The starting design is a 120-residue nanobody (VHH), modeled against a largely helical patch of vacuolar proton pump subunit H from Citrus. Every structure here is a computed model of the pair, and every outcome is a prediction drawn from those models rather than a measurement.

The target, possibly a single domain of the protein: MHKDPLFWRDNITNFEENDFQILRVLLTILDTSSDPRALAVACFDLSQFIQYHPAGRVIVTDLKAKERVMKLMNHENTEVTKSALLCIQRLFLGAKYTSFLQA

The starting nanobody: QVQLQESGGGLVQPGGSLRLSCAASGSISSRNIMGWYRQTPGNQRELVATILSDGEPGYADSLKGRFTISRENAENTVYLQMNSLKPEDTAIYYCKYYERLGGGRYPSYWGQGTQVTVSS

In silico complex, binder last:
């Protein structure tokens, strides 16, 4: 889980490489993992991509992330539901609005 | 295949303005993302701005307020208006085109770059 804003600002262009392969790995984790920590990290990293890439919401939506993340809103683990909620908020409200709320 | 040609770079004094253009040709779809990036020697390319085919712009957080991205779809051209230029804006500016295929695939194409130099 990469919480450092400088990491995301410095590396956001690298997430574009190989047809957004890193994002596709995160989505595969959402589809296939039973590990709550892996699920929470995947949701959080998707939410950070949306925050730091100016087209991030459109890209993550095109990859069909909404349906996967919404299924995790009822997960028993609170870190999973917290990270899924953040991701959903950024997908529906955009990064500007959620950044304002967190300030 | 998509080809991109940047233009509009040059030498400008601090505080000046430039307008960069990126003309796209070839197999241009109705669903794309275009963007401007910049690069200084020894560093990786930095995202500056993106624009959707419907005109929705997005900006890197560090650059808001001085740069404006826009597009003219009839000409398949994207612009970057750069105002209040500073020496730290000196870089090669690249245009990038992303195809938005169904199923979330994004093949991409780069232009050759145009040099912007901000110096007195």
């Amino acid at each position: 889980m990469h919480k450092d804003p400088l990491f995301w600002r410095d590396n956001i262009t690298n997430f574009e490489e190989n047809d957004f392969q890193i994002l596709r790995v995160l989505l595969t984790i959402l589809d296939t993992s039973s590990d709550p920590r892996a699920l929470a990290v995947a949701c959080f990293d998707l939410s950070q991509f949306i925050q730091y890439h100016p087209a991030g919401r459109v890209i993550v939506t095109d990859l069909k992330a909404k349906e996967r993340v919404m299924k995790l809103m009822n997960h028993e683990n609170t870190e999973v539901t917290k990270s899924a909620l953040l991701c959903i908020q950024r997908l529906f409200l955009g990064a500007k609005y959620t950044s304002f709320l967190q300030a | 295949q998509v080809q991109l040609q940047e233009s509009g770079g040059g030498l400008v004094q601090p505080g000046g303005s430039l307008r960069l253009s990126c003309a796209a040709s070839g197999s241009i779809s109705s669903r794309n993302i275009m963007g401007w990036y910049r690069q200084t020697p020894g560093n990786q390319r930095e995202l500056v701005a993106t624009i959707l085919s419907d005109g929705e712009p997005g900006y890197a957080d560090s650059l808001k307020g001085r740069f404006t991205i826009s597009r003219e779809n009839a000409e398949n051209t994207v612009y970057l208006q750069m105002n209040s230029l500073k020496p730290e804006d000196t870089a090669i500016y690249y245009c990038k085109y992303y195809e938005r295929l169904g199923g979330g695939r994004y093949p991409s194409y780069w232009g050759q770059g145009t040099q912007v130099t901000v110096s007195s």

Numbering runs sequentially along each chain, not by an antibody scheme. The nanobody uses its framework as well as its three binding loops, the CDRs. In the framework, Y37 hydrogen-bonds to target E16, R45 makes a backbone hydrogen bond with target T13, and L47 rests on target H53 and P54. I33 in CDR1, with T50 and L52 in CDR2, covers the target's nonpolar P54, A55, V58 and I59.

Charged groups form salt bridges: binder K96 with target E16, binder R105 with target D19, and binder R31 and R100 with target D62. The CDR3 tyrosines Y98 and Y106 both lie against target F20. Each variant is built on, and compared with, the best design so far, called the template.

R31N, in CDR1, leaves predicted affinity about the same. The arginine's salt bridge to target D62 goes, and asparagine finds no lasting partner. The bridge may be dispensable because binder R100 and Y106 also engage that aspartate.

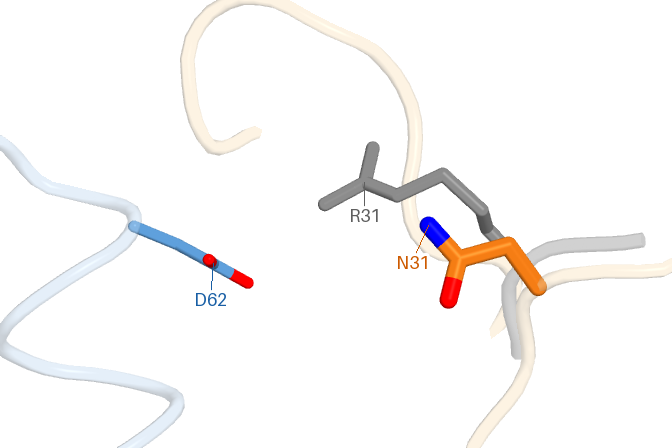
R31N beside target D62, with the old side chain in gray, the new one in orange and the target in blue. The close-ups each come from a single predicted structure, whose polar contacts are dashed; only those that persist from model to model count as bonds in the text.

G104Q and R105E, made together in CDR3, rank level with the template. Position 104 keeps its backbone hydrogen bond to target R24. Reversing the charge at 105 removes a repulsion with target R24 but turns the salt bridge with target D19 into a like-charge pairing, so the effects may partly cancel.

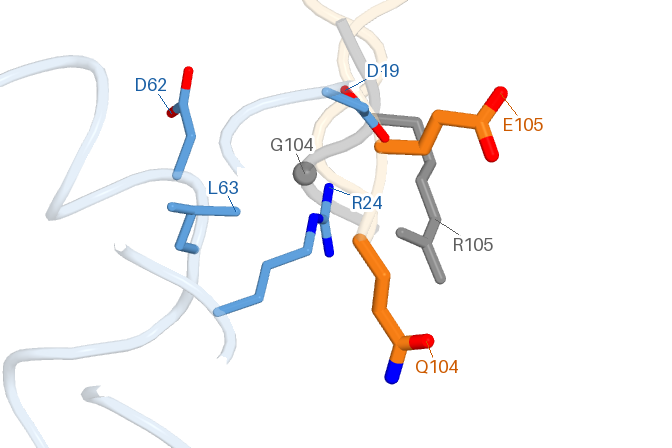
G104Q and R105E with target D19, R24, D62 and L63.

G104F is predicted to be harmless. The bond to target R24 runs through the backbone and survives, while the added ring finds nothing steady to rest on.

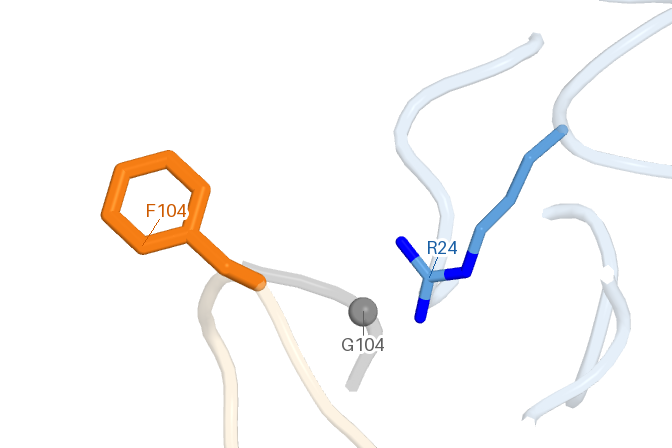
G104F near target R24, with the old binder laid onto the new pose.

With Y98W, predicted affinity hardly moves. Tryptophan lies against target E16 and F20 as tyrosine does, but without the hydrogen bond to E16. Elsewhere, binder L47 picks up target I12. The starting design remains the template.

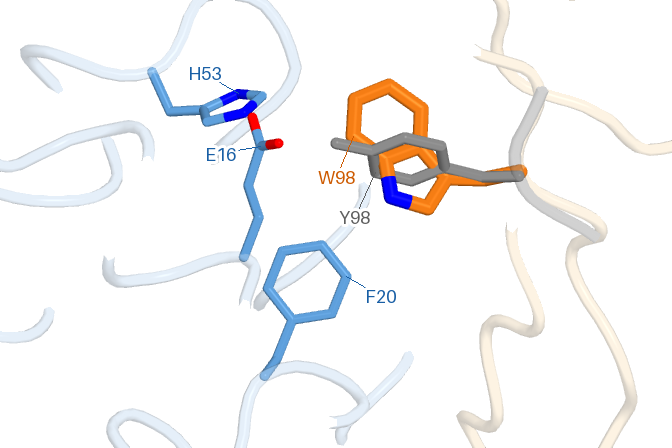
Y98W with target E16, F20 and H53.

Y98F is predicted to improve binding and becomes the template. Removing the hydroxyl costs the hydrogen bond to target E16, yet the ring still sits against E16 and F20. A polar group must shed water to enter an interface, and this one may not repay that cost when binder Y37 and K96 already serve the glutamate. Tryptophan also drops the bond, but its bulk may offset any benefit.

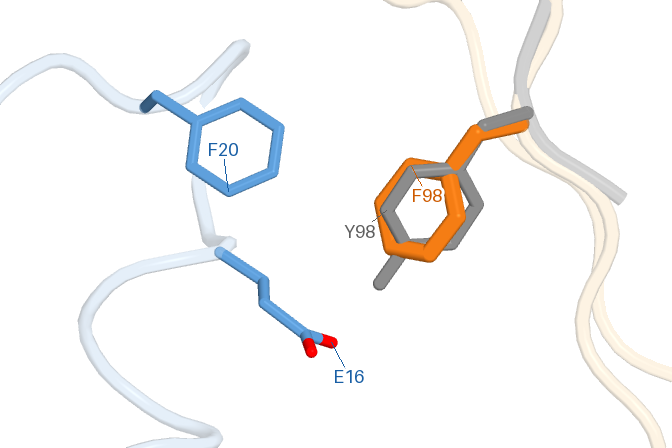
Y98F with target E16 and F20.

G104S ranks about the same as the new template. The backbone bond to target R24 disappears, binder Y106 comes away from target F20 and I59, and binder Q44 loses a hydrogen bond to target N14. New packing, of binder L47 on target I12 and binder R100 on target V58, may compensate.

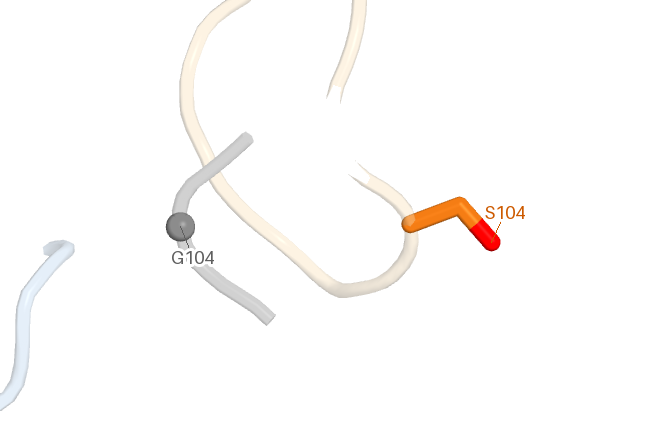
G104S, with the old binder laid onto the new pose and no target residue near enough to draw.

Combining F98D with G104L has no clear effect on predicted affinity. Aspartate gives up the ring's contacts with target E16 and F20, while leucine keeps the backbone bond to target R24 and binder G103 gains one. That might offset the missing ring, but the two mutations cannot be judged separately.

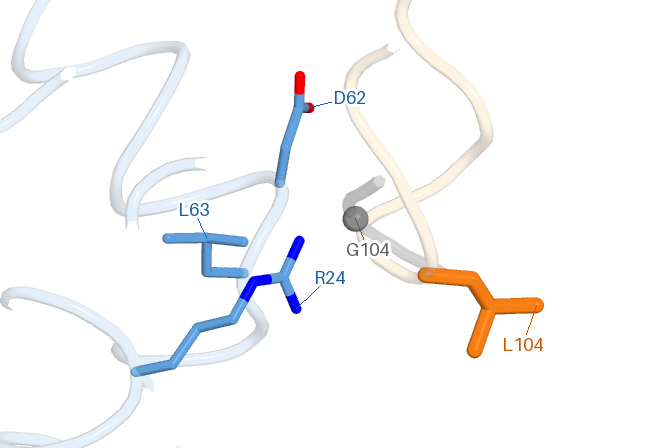
G104L with target R24, D62 and L63.

I33T together with T50S ranks far lower. In the template, I33 touches target A55 and I59, and T50 touches target P54. Both replacements are smaller and more polar, which could weaken the cover over this nonpolar patch. The variant cannot be placed reliably on the target, however, so its contacts are unknown and neither mutation can be singled out.

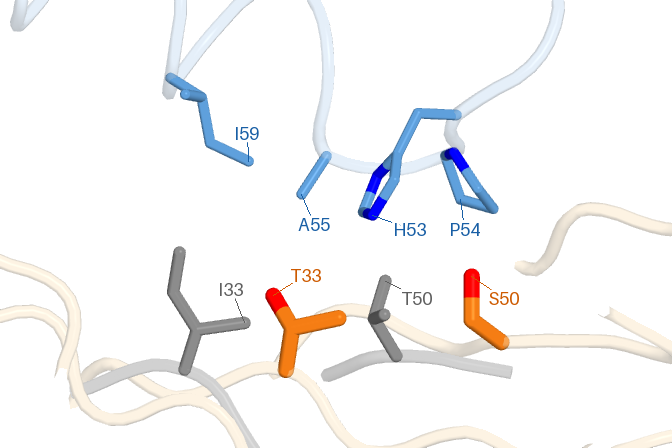
I33T and T50S with target H53, P54, A55 and I59.

Predicted affinity falls with F98V. The short valine makes no steady contact where phenylalanine reaches target E16 and F20. Lost packing is a plausible cause but an incomplete one, since aspartate loses the same contacts without penalty when paired with G104L.

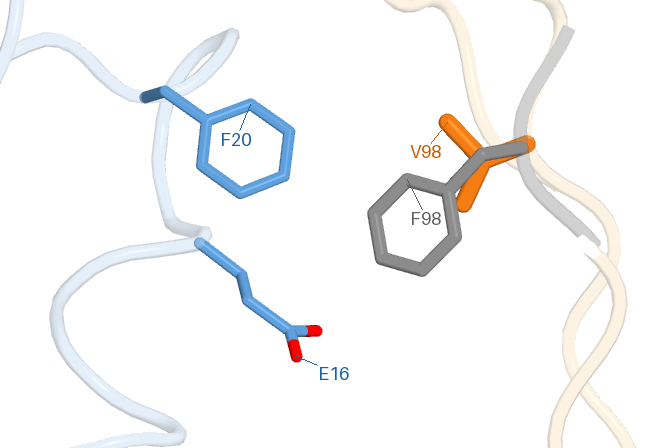
F98V with target E16 and F20.

T50I is predicted to be harmless. Isoleucine keeps threonine's contact with target P54 and adds H53, while binder I33 loses target I59. A slightly larger, greasier side chain seems to fit here without a net gain.

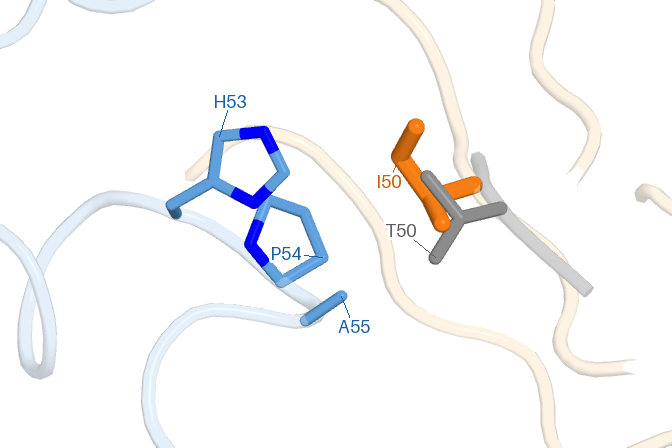
T50I with target H53, P54 and A55.

E56T, in CDR2, leaves the ranking essentially unchanged. The glutamate only grazes target R57, and threonine has no steady contact, so there is probably little attraction to lose. Binder L47 again picks up target I12.

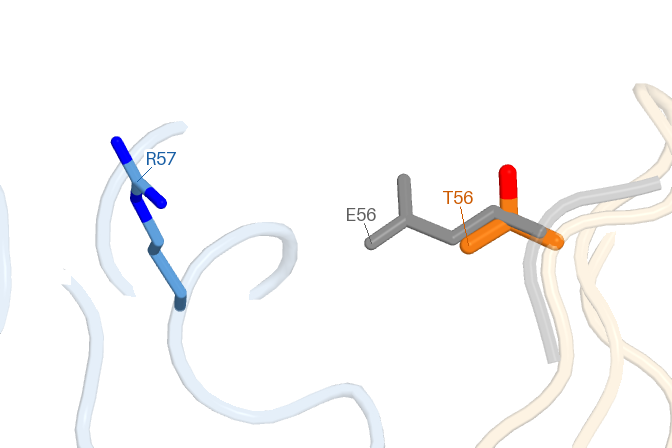
E56T with target R57.

G103I, in CDR3, neither raises nor lowers predicted affinity appreciably. Glycine brushes target R24, whereas isoleucine has no lasting partner. Binder L47, K96 and R100 gain contacts with target I12, E17 and V58, respectively, while binder Q44 loses target N14 and binder Y106 loses target F20 and I59. It looks like an even trade.

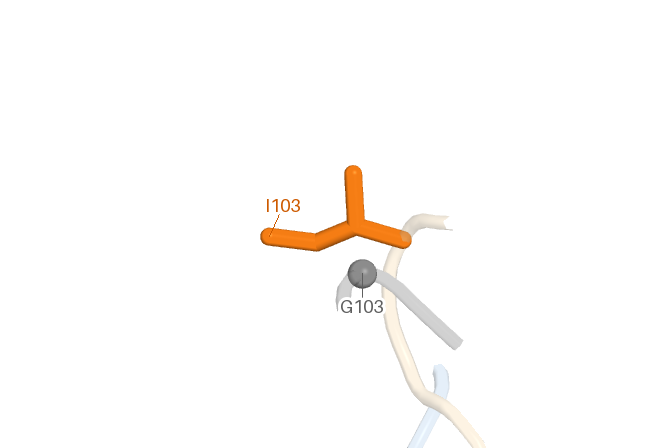
G103I, with no target residue near enough to draw.

G58N, in CDR2, is predicted to impair binding severely. Glycine just skims target P54; asparagine presses against it, and binder I33 loses target I59. The lack of a side chain may be what lets the proline sit so close, in which case the extra contact is an obstruction.

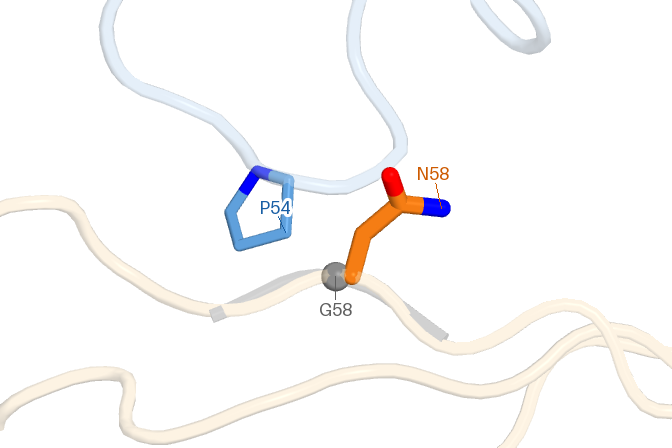
G58N with target P54.

L52D ranks lower. The template's leucine lightly touches target A55 and V58, while aspartate only grazes V58, and the bond from binder Q44 to target N14 is lost. A charge beside this nonpolar surface probably gives up some hydration without finding a partner in return.

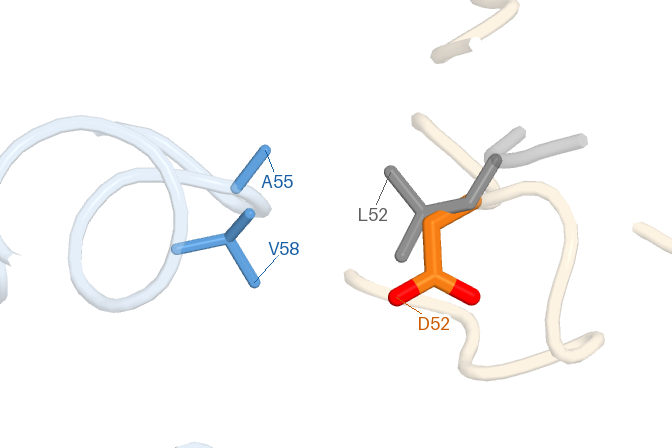
L52D with target A55 and V58.

With T50W, predicted affinity falls sharply. Threonine's contact with target P54 gives way to tryptophan spread across E16, H53, A55 and I59, and binder I33 loses both target A55 and I59. Since isoleucine is tolerated at 50, the likely problem is size: the large ring appears to displace a well-fitted neighbor.

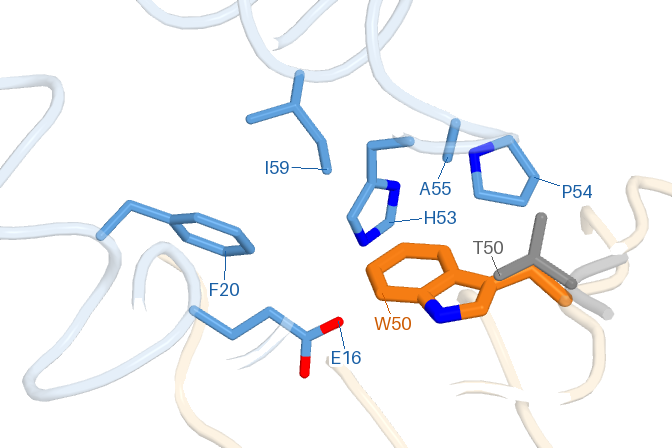
T50W with target E16, F20, H53, P54, A55 and I59.

The pair I33W and F98H is predicted to be very harmful. Tryptophan keeps isoleucine's contacts with target A55 and I59 and extends to F20 and H53, while histidine retains target F20 but loses E16. Crowding at 33, a more polar ring at 98, or both could be responsible.

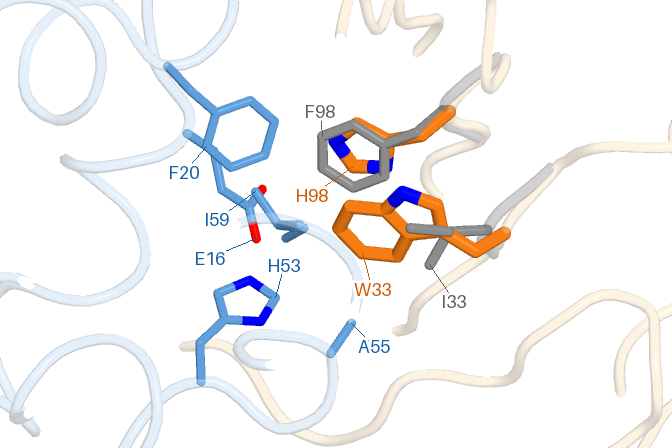
I33W and F98H with target E16, F20, H53, A55 and I59.

G58F ranks far below the template. The ring lies against target P54, which glycine only skims, but binder I33 loses target I59 and binder R45 loses its backbone bond with target T13. Polar asparagine and nonpolar phenylalanine fare similarly, which points to a shortage of room.

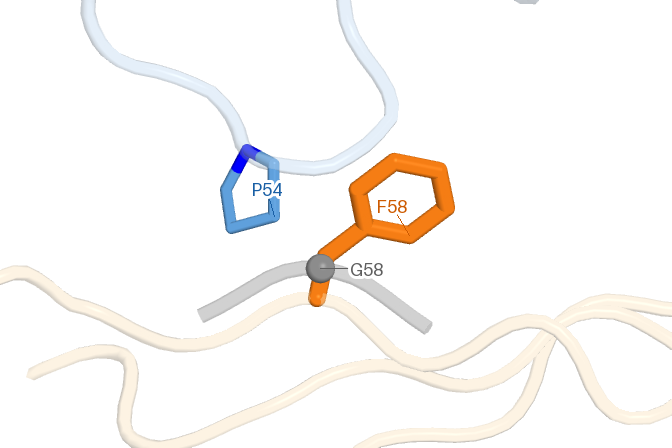
G58F with target P54.

L52I and P107R are made together, and predicted affinity rises, so both join Y98F in the template. Isoleucine settles against target V58, where leucine has only glancing contact with A55 and V58. Neither proline nor arginine at 107 touches the target steadily, though nearby binder R105 gains packing against target R24. The benefit could come from a snugger CDR2, a subtly reshaped CDR3, or both.

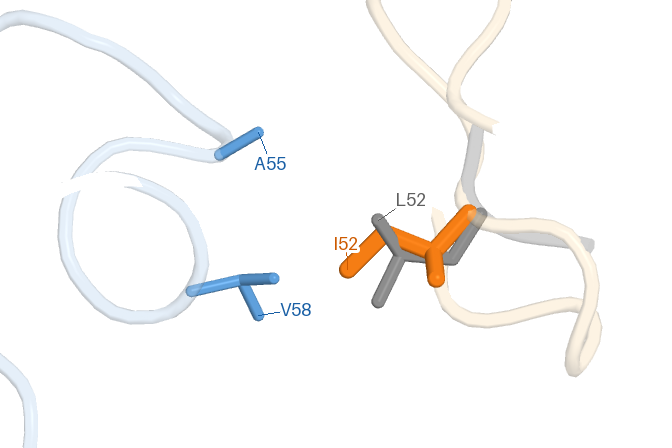
L52I with target A55 and V58.

T50R with Y106W is predicted to impair binding greatly. Arginine rests on target P54, where threonine lightly touches H53, P54 and A55. Tryptophan keeps tyrosine's hydrogen bond to target D62 and its contacts with F20 and I59, and adds A55 and V58, but loses the backbone bond to D19. The whole nanobody shifts, and despite new packing by its F98 and R100, its Y37 leaves target E16 and its L47 leaves target H53. Either larger side chain might force that move.

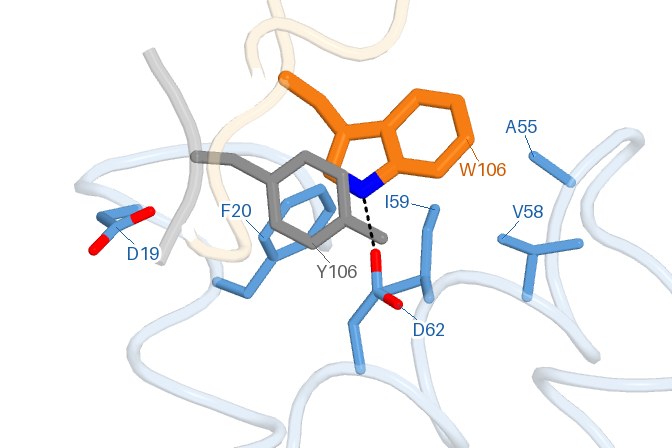
Y106W with target D19, F20, A55, V58, I59 and D62.

The best design overall carries L52I, Y98F and P107R. It ranks far higher than the start, and its interface is predicted with confidence.

Its sequence: QVQLQESGGGLVQPGGSLRLSCAASGSISSRNIMGWYRQTPGNQRELVATIISDGEPGYADSLKGRFTISRENAENTVYLQMNSLKPEDTAIYYCKYFERLGGGRYRSYWGQGTQVTVSS

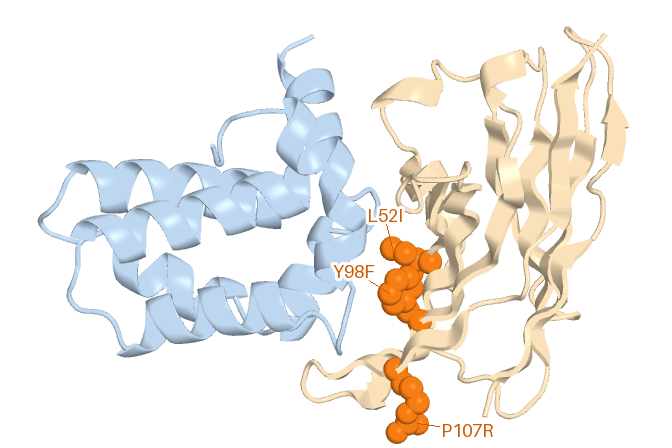
The final complex, with the target in pale blue, the binder in pale orange and the side chains changed by L52I, Y98F and P107R as orange spheres.

Against this target, the predictions favor a close, uncrowded fit over the nonpolar stretch from P54 to I59. On the binder, that means medium-sized side chains: isoleucine at 33, leucine at 47, threonine or isoleucine at 50, and an aliphatic residue at 52, with glycine kept at 58. Isoleucine at 52 is favored in combination with arginine at 107. Phenylalanine at 98, lying against target E16 and F20, is the only mutation predicted to help on its own.

Around this core, the best model keeps binder Y37 and K96 on target E16, binder R105 on target D19, binder R100 on target D62, and binder Y106 spanning target D19, F20, I59 and D62. Binder positions 31, 56, 103, 104 and 105 tolerate the mutations tried but show no gain. The predictions disfavor adding a side chain at binder position 58, tryptophan at 50, aspartate at 52, valine at 98, and shrinking 33 and 50 together. Extra contact from a bulky residue is a poor bargain when it pushes its neighbors off the target.